Researcher: The target is the PX domain of sorting nexin-41 from Cryptococcus neoformans var. neoformans serotype D: GEQVHIVDALKTTEGGTASYITYVIRLGTHTVRRRYSAFLSLHQSLTGLYPVLIIPPIPSKQSLTDYAVKGQSKAREDATIIARRKRLLEDFLQRLIRHPILGGEHVLHRFLEEDVSW

The starting binder is a nanobody, numbered sequentially along its chain: EVQLVESGGGLVQPGGSLRLSCAASGFTLEGPLFIGWVRRAPGKGEELVARIQLGAGTTYYADSVKGRFTISADISKNTAYLQMNSLRVEDTAVYYCARARYRSDSVDAFDIWGQGTLVTVSS

Modeller: All structures and binding outcomes here come from computational prediction rather than measurement.

Researcher: Could G31Q, in the binder's CDR1, boost its affinity for the target?

Modeller: No, it is predicted to reduce binding. Gly31 only grazes the target's Leu27 and Ile97, and with glutamine there, the nanobody has no reliable placement. Such faint contacts don't explain the loss. The starting design remains the parent.

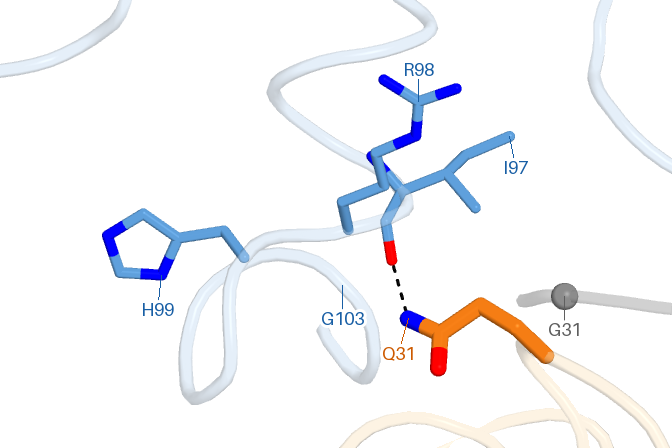
G31Q, with the old side chain in gray, the new one in orange and target residues Ile97, Arg98, His99 and Gly103 in blue. Only one of the repeated predictions is pictured each time, with dashes for its possible hydrogen bonds; some don't hold up in repeat predictions, and the text doesn't count them.

Researcher: Good or bad for binding: G31F?

Modeller: Bad, by the prediction. An aromatic ring might seem suited to the target's hydrophobic Leu27 and Ile97, but no dependable complex emerges to show such packing.

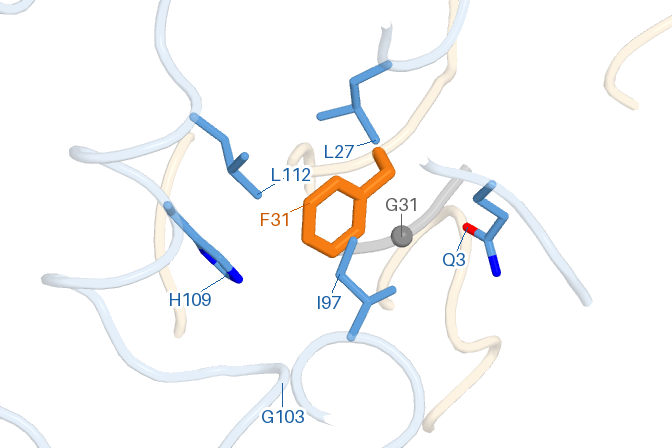
G31F with target residues Gln3, Leu27, Ile97, Gly103, His109 and Leu112.

Researcher: Can you tell me whether Q53I, in CDR2, improves or worsens binding?

Modeller: It worsens predicted binding. The parent's Gln53 hydrogen-bonds to the backbone of target His99 and rests against Pro100. Isoleucine's side chain cannot form that bond, which may be why the variant's position is uncertain.

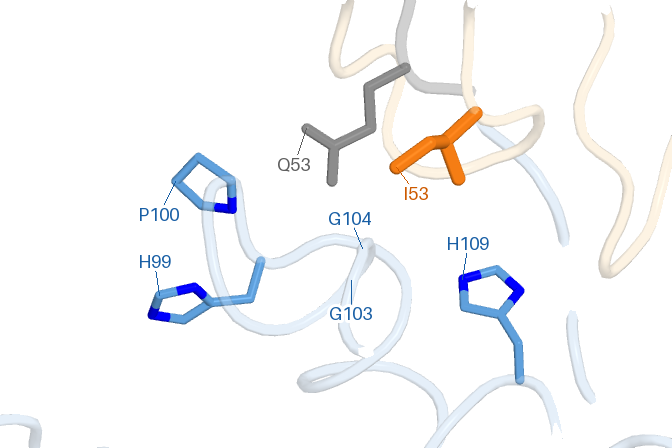
Q53I with target residues His99, Pro100, Gly103, Gly104 and His109.

Researcher: Would Y102T, in CDR3, tighten or loosen the grip on the target?

Modeller: It is expected to loosen it. The binder's Tyr102 lies against His106 in a target helix, while the threonine variant finds no clear binding mode. A small, branched side chain probably cannot replace the ring's broad face.

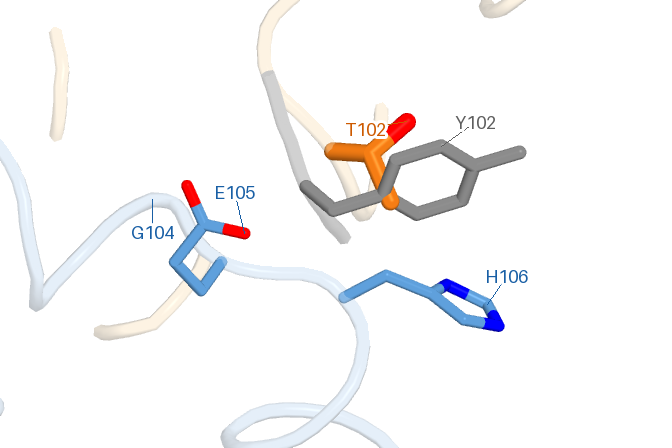
Y102T with target residues Gly104, Glu105 and His106.

Researcher: Does G31N compromise recognition of the target?

Modeller: Yes, predicted recognition suffers. Asparagine brings a short polar side chain to where glycine skims the target's Leu27 and Ile97. The resulting complex is too uncertain to reveal a cause.

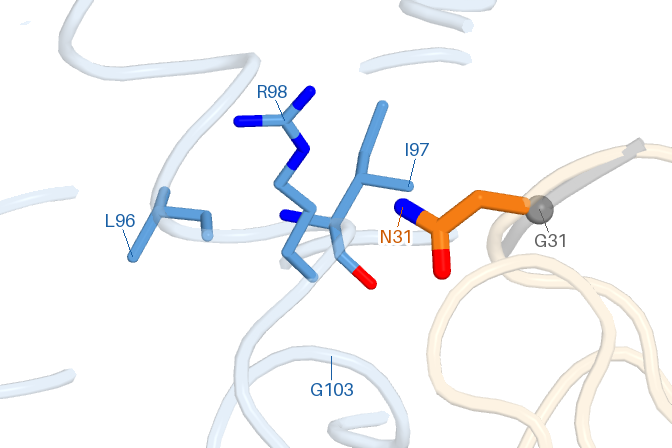
G31N laid onto the parent's pose, with target residues Leu96, Ile97, Arg98 and Gly103.

Researcher: Is the R101L variant a stronger binder than the parent?

Modeller: No, it is computed to be weaker. Arg101 in CDR3 leans on the target's His109, and the leucine variant cannot be placed with confidence. Arginine's reach or its flat guanidinium group may suit that histidine better than a short hydrocarbon does.

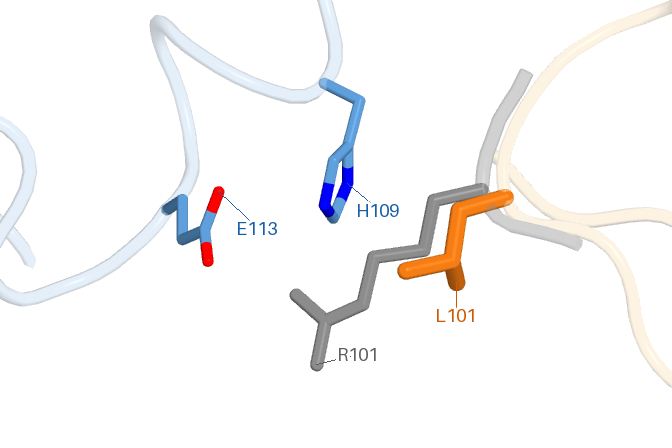
R101L with target residues His109 and Glu113.

Researcher: Could G31L boost binding?

Modeller: No, it lowers this parent's predicted binding. Leucine could in principle build on glycine's marginal contact with target Leu27 and Ile97, but the variant yields no trustworthy arrangement, so the reason stays open.

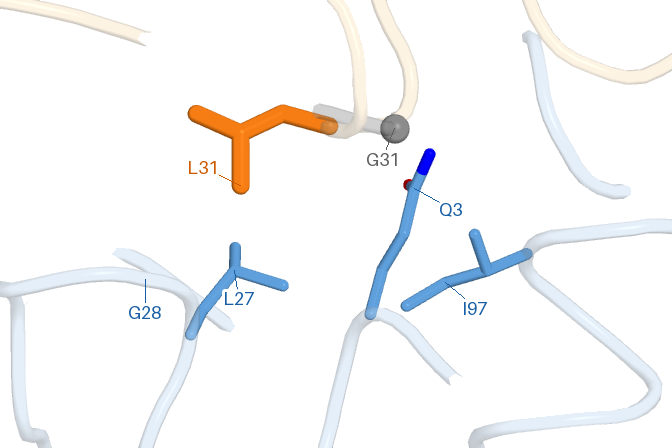
G31L with target residues Gln3, Leu27, Gly28 and Ile97.

Researcher: Is R103G, in CDR3, good or bad for binding?

Modeller: Bad, as modelled. The binder's Arg103 forms a salt bridge with target Glu105, hydrogen-bonds to the backbone of Ile101 and nestles against Ile101 and Gly104. Its own backbone also bonds to that of Gly104. Glycine removes the side chain and adds flexibility, either of which could explain why the variant has no settled placement.

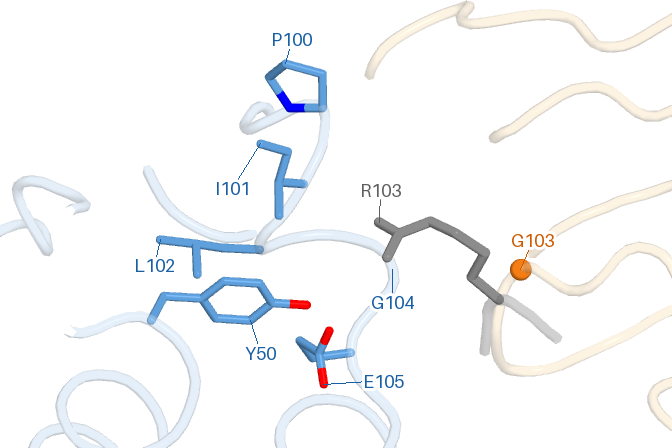
R103G laid onto the parent's pose, with target residues Tyr50, Pro100, Ile101, Leu102, Gly104 and Glu105.

Researcher: Does E30F, in CDR1, improve or worsen binding?

Modeller: It improves predicted binding. Glu30 rests only against the target's Gln3, whereas phenylalanine also reaches Leu27, on a strand, and the adjoining Gly28. The uncharged ring probably covers this partly hydrophobic patch better than a carboxylate. The gain comes even though the binder's Arg103 loses its packing against target Gly104 and its salt bridge with Glu105. This variant replaces the starting design as the parent.

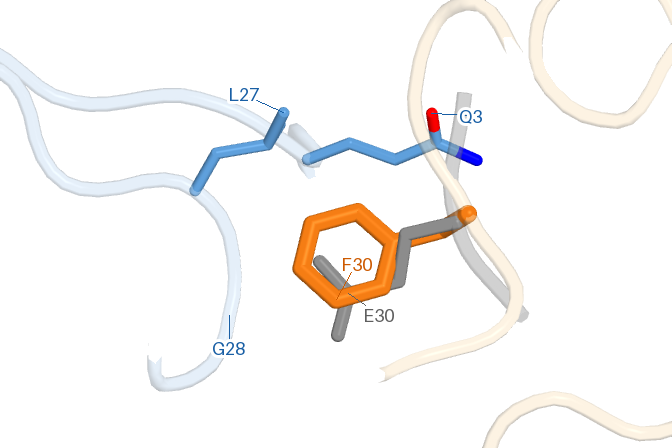
E30F with target residues Gln3, Leu27 and Gly28.

Researcher: Would A56V, in CDR2, tighten or loosen the grip?

Modeller: Loosen it greatly, the prediction says. Ala56 sits against Pro100 in a target loop, and with valine no convincing complex forms. The fit there may be too close for two extra methyl groups.

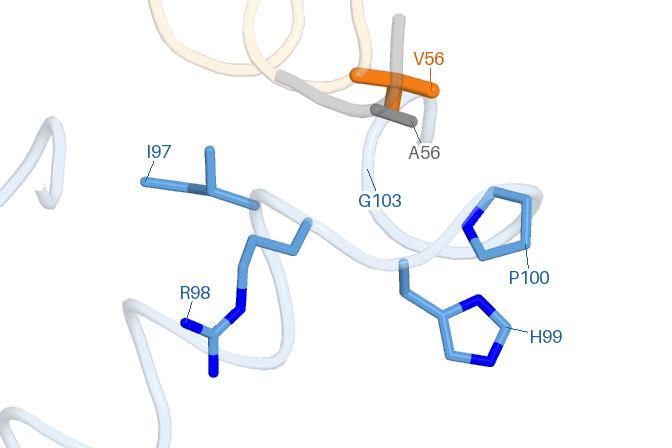
A56V with target residues Ile97, Arg98, His99, Pro100 and Gly103.

Researcher: Does P32L, in CDR1, compromise recognition?

Modeller: Yes, modelled recognition is severely compromised. The parent's Pro32 tucks against the target's Ile97, Leu108, His109 and Leu112, while the variant's orientation is unresolved. Leucine is hydrophobic too, so proline's compact shape or its restraint on the loop probably matters.

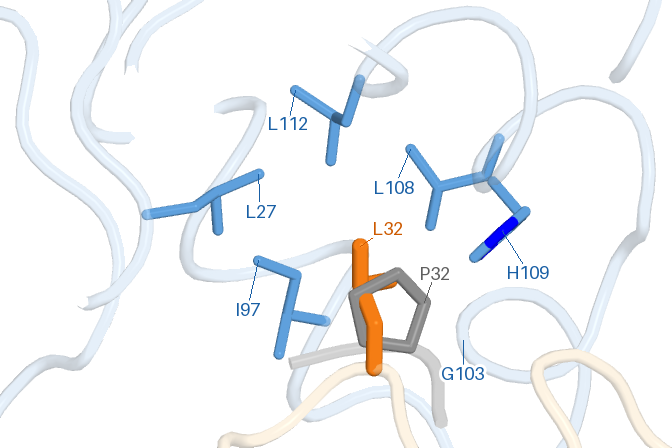
P32L with target residues Leu27, Ile97, Gly103, Leu108, His109 and Leu112.

Researcher: Is the Q53Y variant a stronger binder than the parent?

Modeller: Yes, it is predicted to be far stronger. Glutamine's contacts with target His99 and Pro100 give way to hydrogen bonds from tyrosine to the backbone of Ile97 and Gly103, plus packing against Gly103. The rigid ring plausibly holds its hydroxyl within reach of the main chain, while the glycine lets it approach closely.

Elsewhere, the binder's Pro32 gains contact with target Leu27, Tyr102 meets target His109, and Arg103 hydrogen-bonds to target Tyr50. In exchange, Phe30 leaves target Leu27, Pro32 leaves target Leu108, and Gly31 loses a backbone hydrogen bond to target Gln3. Some of the benefit may come from this wider adjustment. The parent now carries E30F and Q53Y.

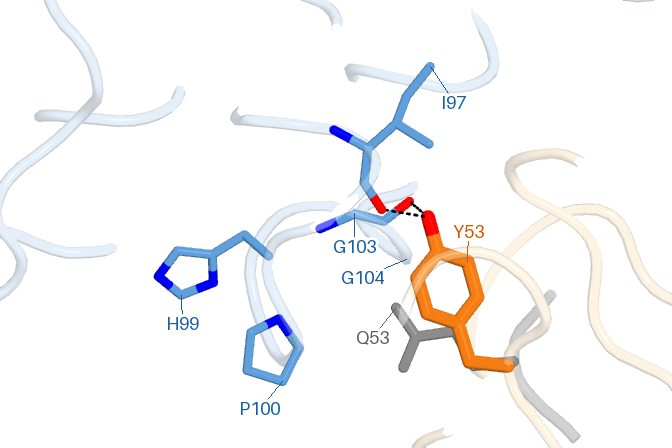
Q53Y with target residues Ile97, His99, Pro100, Gly103 and Gly104.

Researcher: Could Y102L boost the binder's affinity?

Modeller: No, expected affinity falls sharply. Tyr102 now touches both His106 and His109 on the target, and leucine leaves the binding mode in doubt. Together with the threonine result, this suggests that the site prefers an aromatic ring.

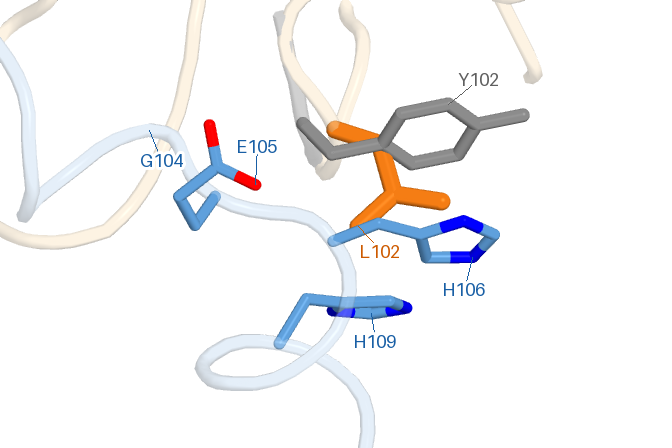
Y102L laid onto the parent's pose, with target residues Gly104, Glu105, His106 and His109.

Researcher: Good or bad for binding: Y53T?

Modeller: Very bad, as computed, and no credible placement remains. Threonine keeps a hydroxyl but is probably too short to reach the target backbone at Ile97 and Gly103 as tyrosine does. Like isoleucine, it also branches close to the main chain, which may fit poorly here.

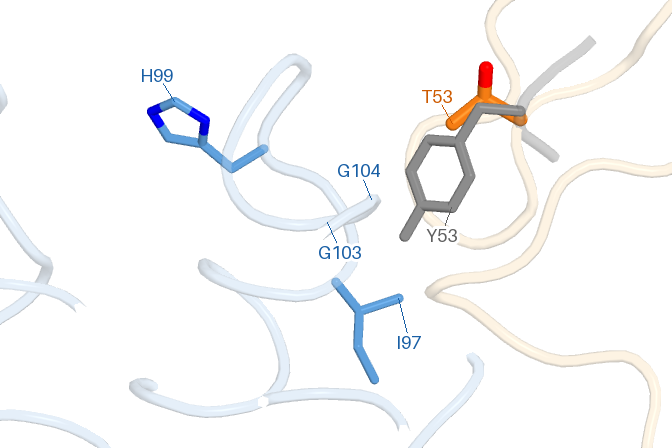
Y53T with target residues Ile97, His99, Gly103 and Gly104.

Researcher: Can you tell me whether G31L improves or worsens binding in the current parent?

Modeller: It greatly improves predicted binding and is kept. Where Gly31 only brushes the target's Gln3 and Ile97, Leu31 presses its hydrophobic side chain against target Leu27 and hydrogen-bonds through its backbone to Gln3. The binder's Phe30 also gains contact with target Gly1, and Pro32 with target Gln3.

The same substitution hurts the starting design, which differs from this parent only at positions 30 and 53. E30F and Q53Y may seat CDR1 so that leucine fits, though no variant shows whether one or both are needed.

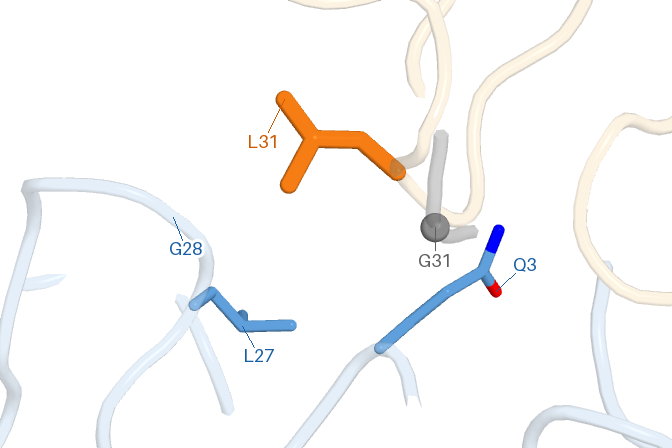
G31L with target residues Gln3, Leu27 and Gly28.

Researcher: Which design is best overall?

Modeller: The one combining E30F, G31L and Q53Y. It is predicted to bind far better than the starting design, with a confidently modelled interface. Its sequence is: EVQLVESGGGLVQPGGSLRLSCAASGFTLFLPLFIGWVRRAPGKGEELVARIYLGAGTTYYADSVKGRFTISADISKNTAYLQMNSLRVEDTAVYYCARARYRSDSVDAFDIWGQGTLVTVSS

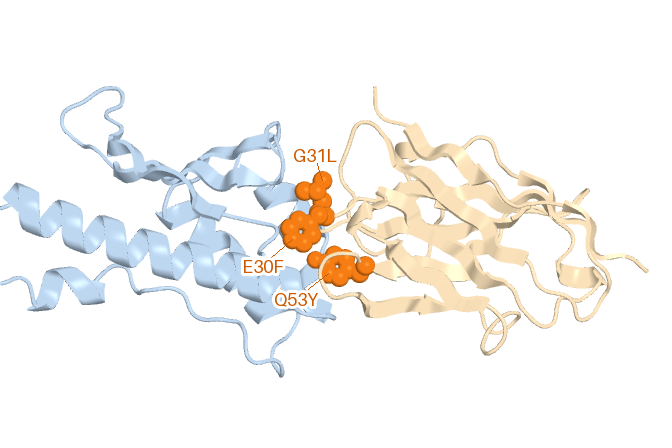
The whole final complex, with the target in pale blue, the binder in pale orange and the side chains changed by E30F, G31L and Q53Y as orange spheres.

Researcher: What does this target want from a binder?

Modeller: The predictions favor a hydrophobic stretch in CDR1. Phe30 covers the target's Gly1, Glu2 and Gln3, Leu31 meets target Leu27, and the compact Pro32 fits against target Gln3, Leu27 and Ile97.

In CDR2, they favor tyrosine at 53, long enough to hydrogen-bond to the target backbone, and a small alanine at 56 against target Pro100. In CDR3, they favor the long Arg101 against target His109 and the aromatic Tyr102 against His106 and His109. The binder's Arg103 supplies a polar anchor: in the final design it hydrogen-bonds to target Tyr50, Ile101 and Gly104 and again forms the salt bridge with Glu105. The binder's Phe34, Leu54 and Thr58 also make contact, but their importance is untested.

The predictions argue against isoleucine or threonine at binder position 53, extra bulk at 32 or 56, and smaller side chains at 101 to 103. At 31, every replacement tried in the starting design is unfavorable, and leucine is favored only in the design that already carries Phe30 and Tyr53.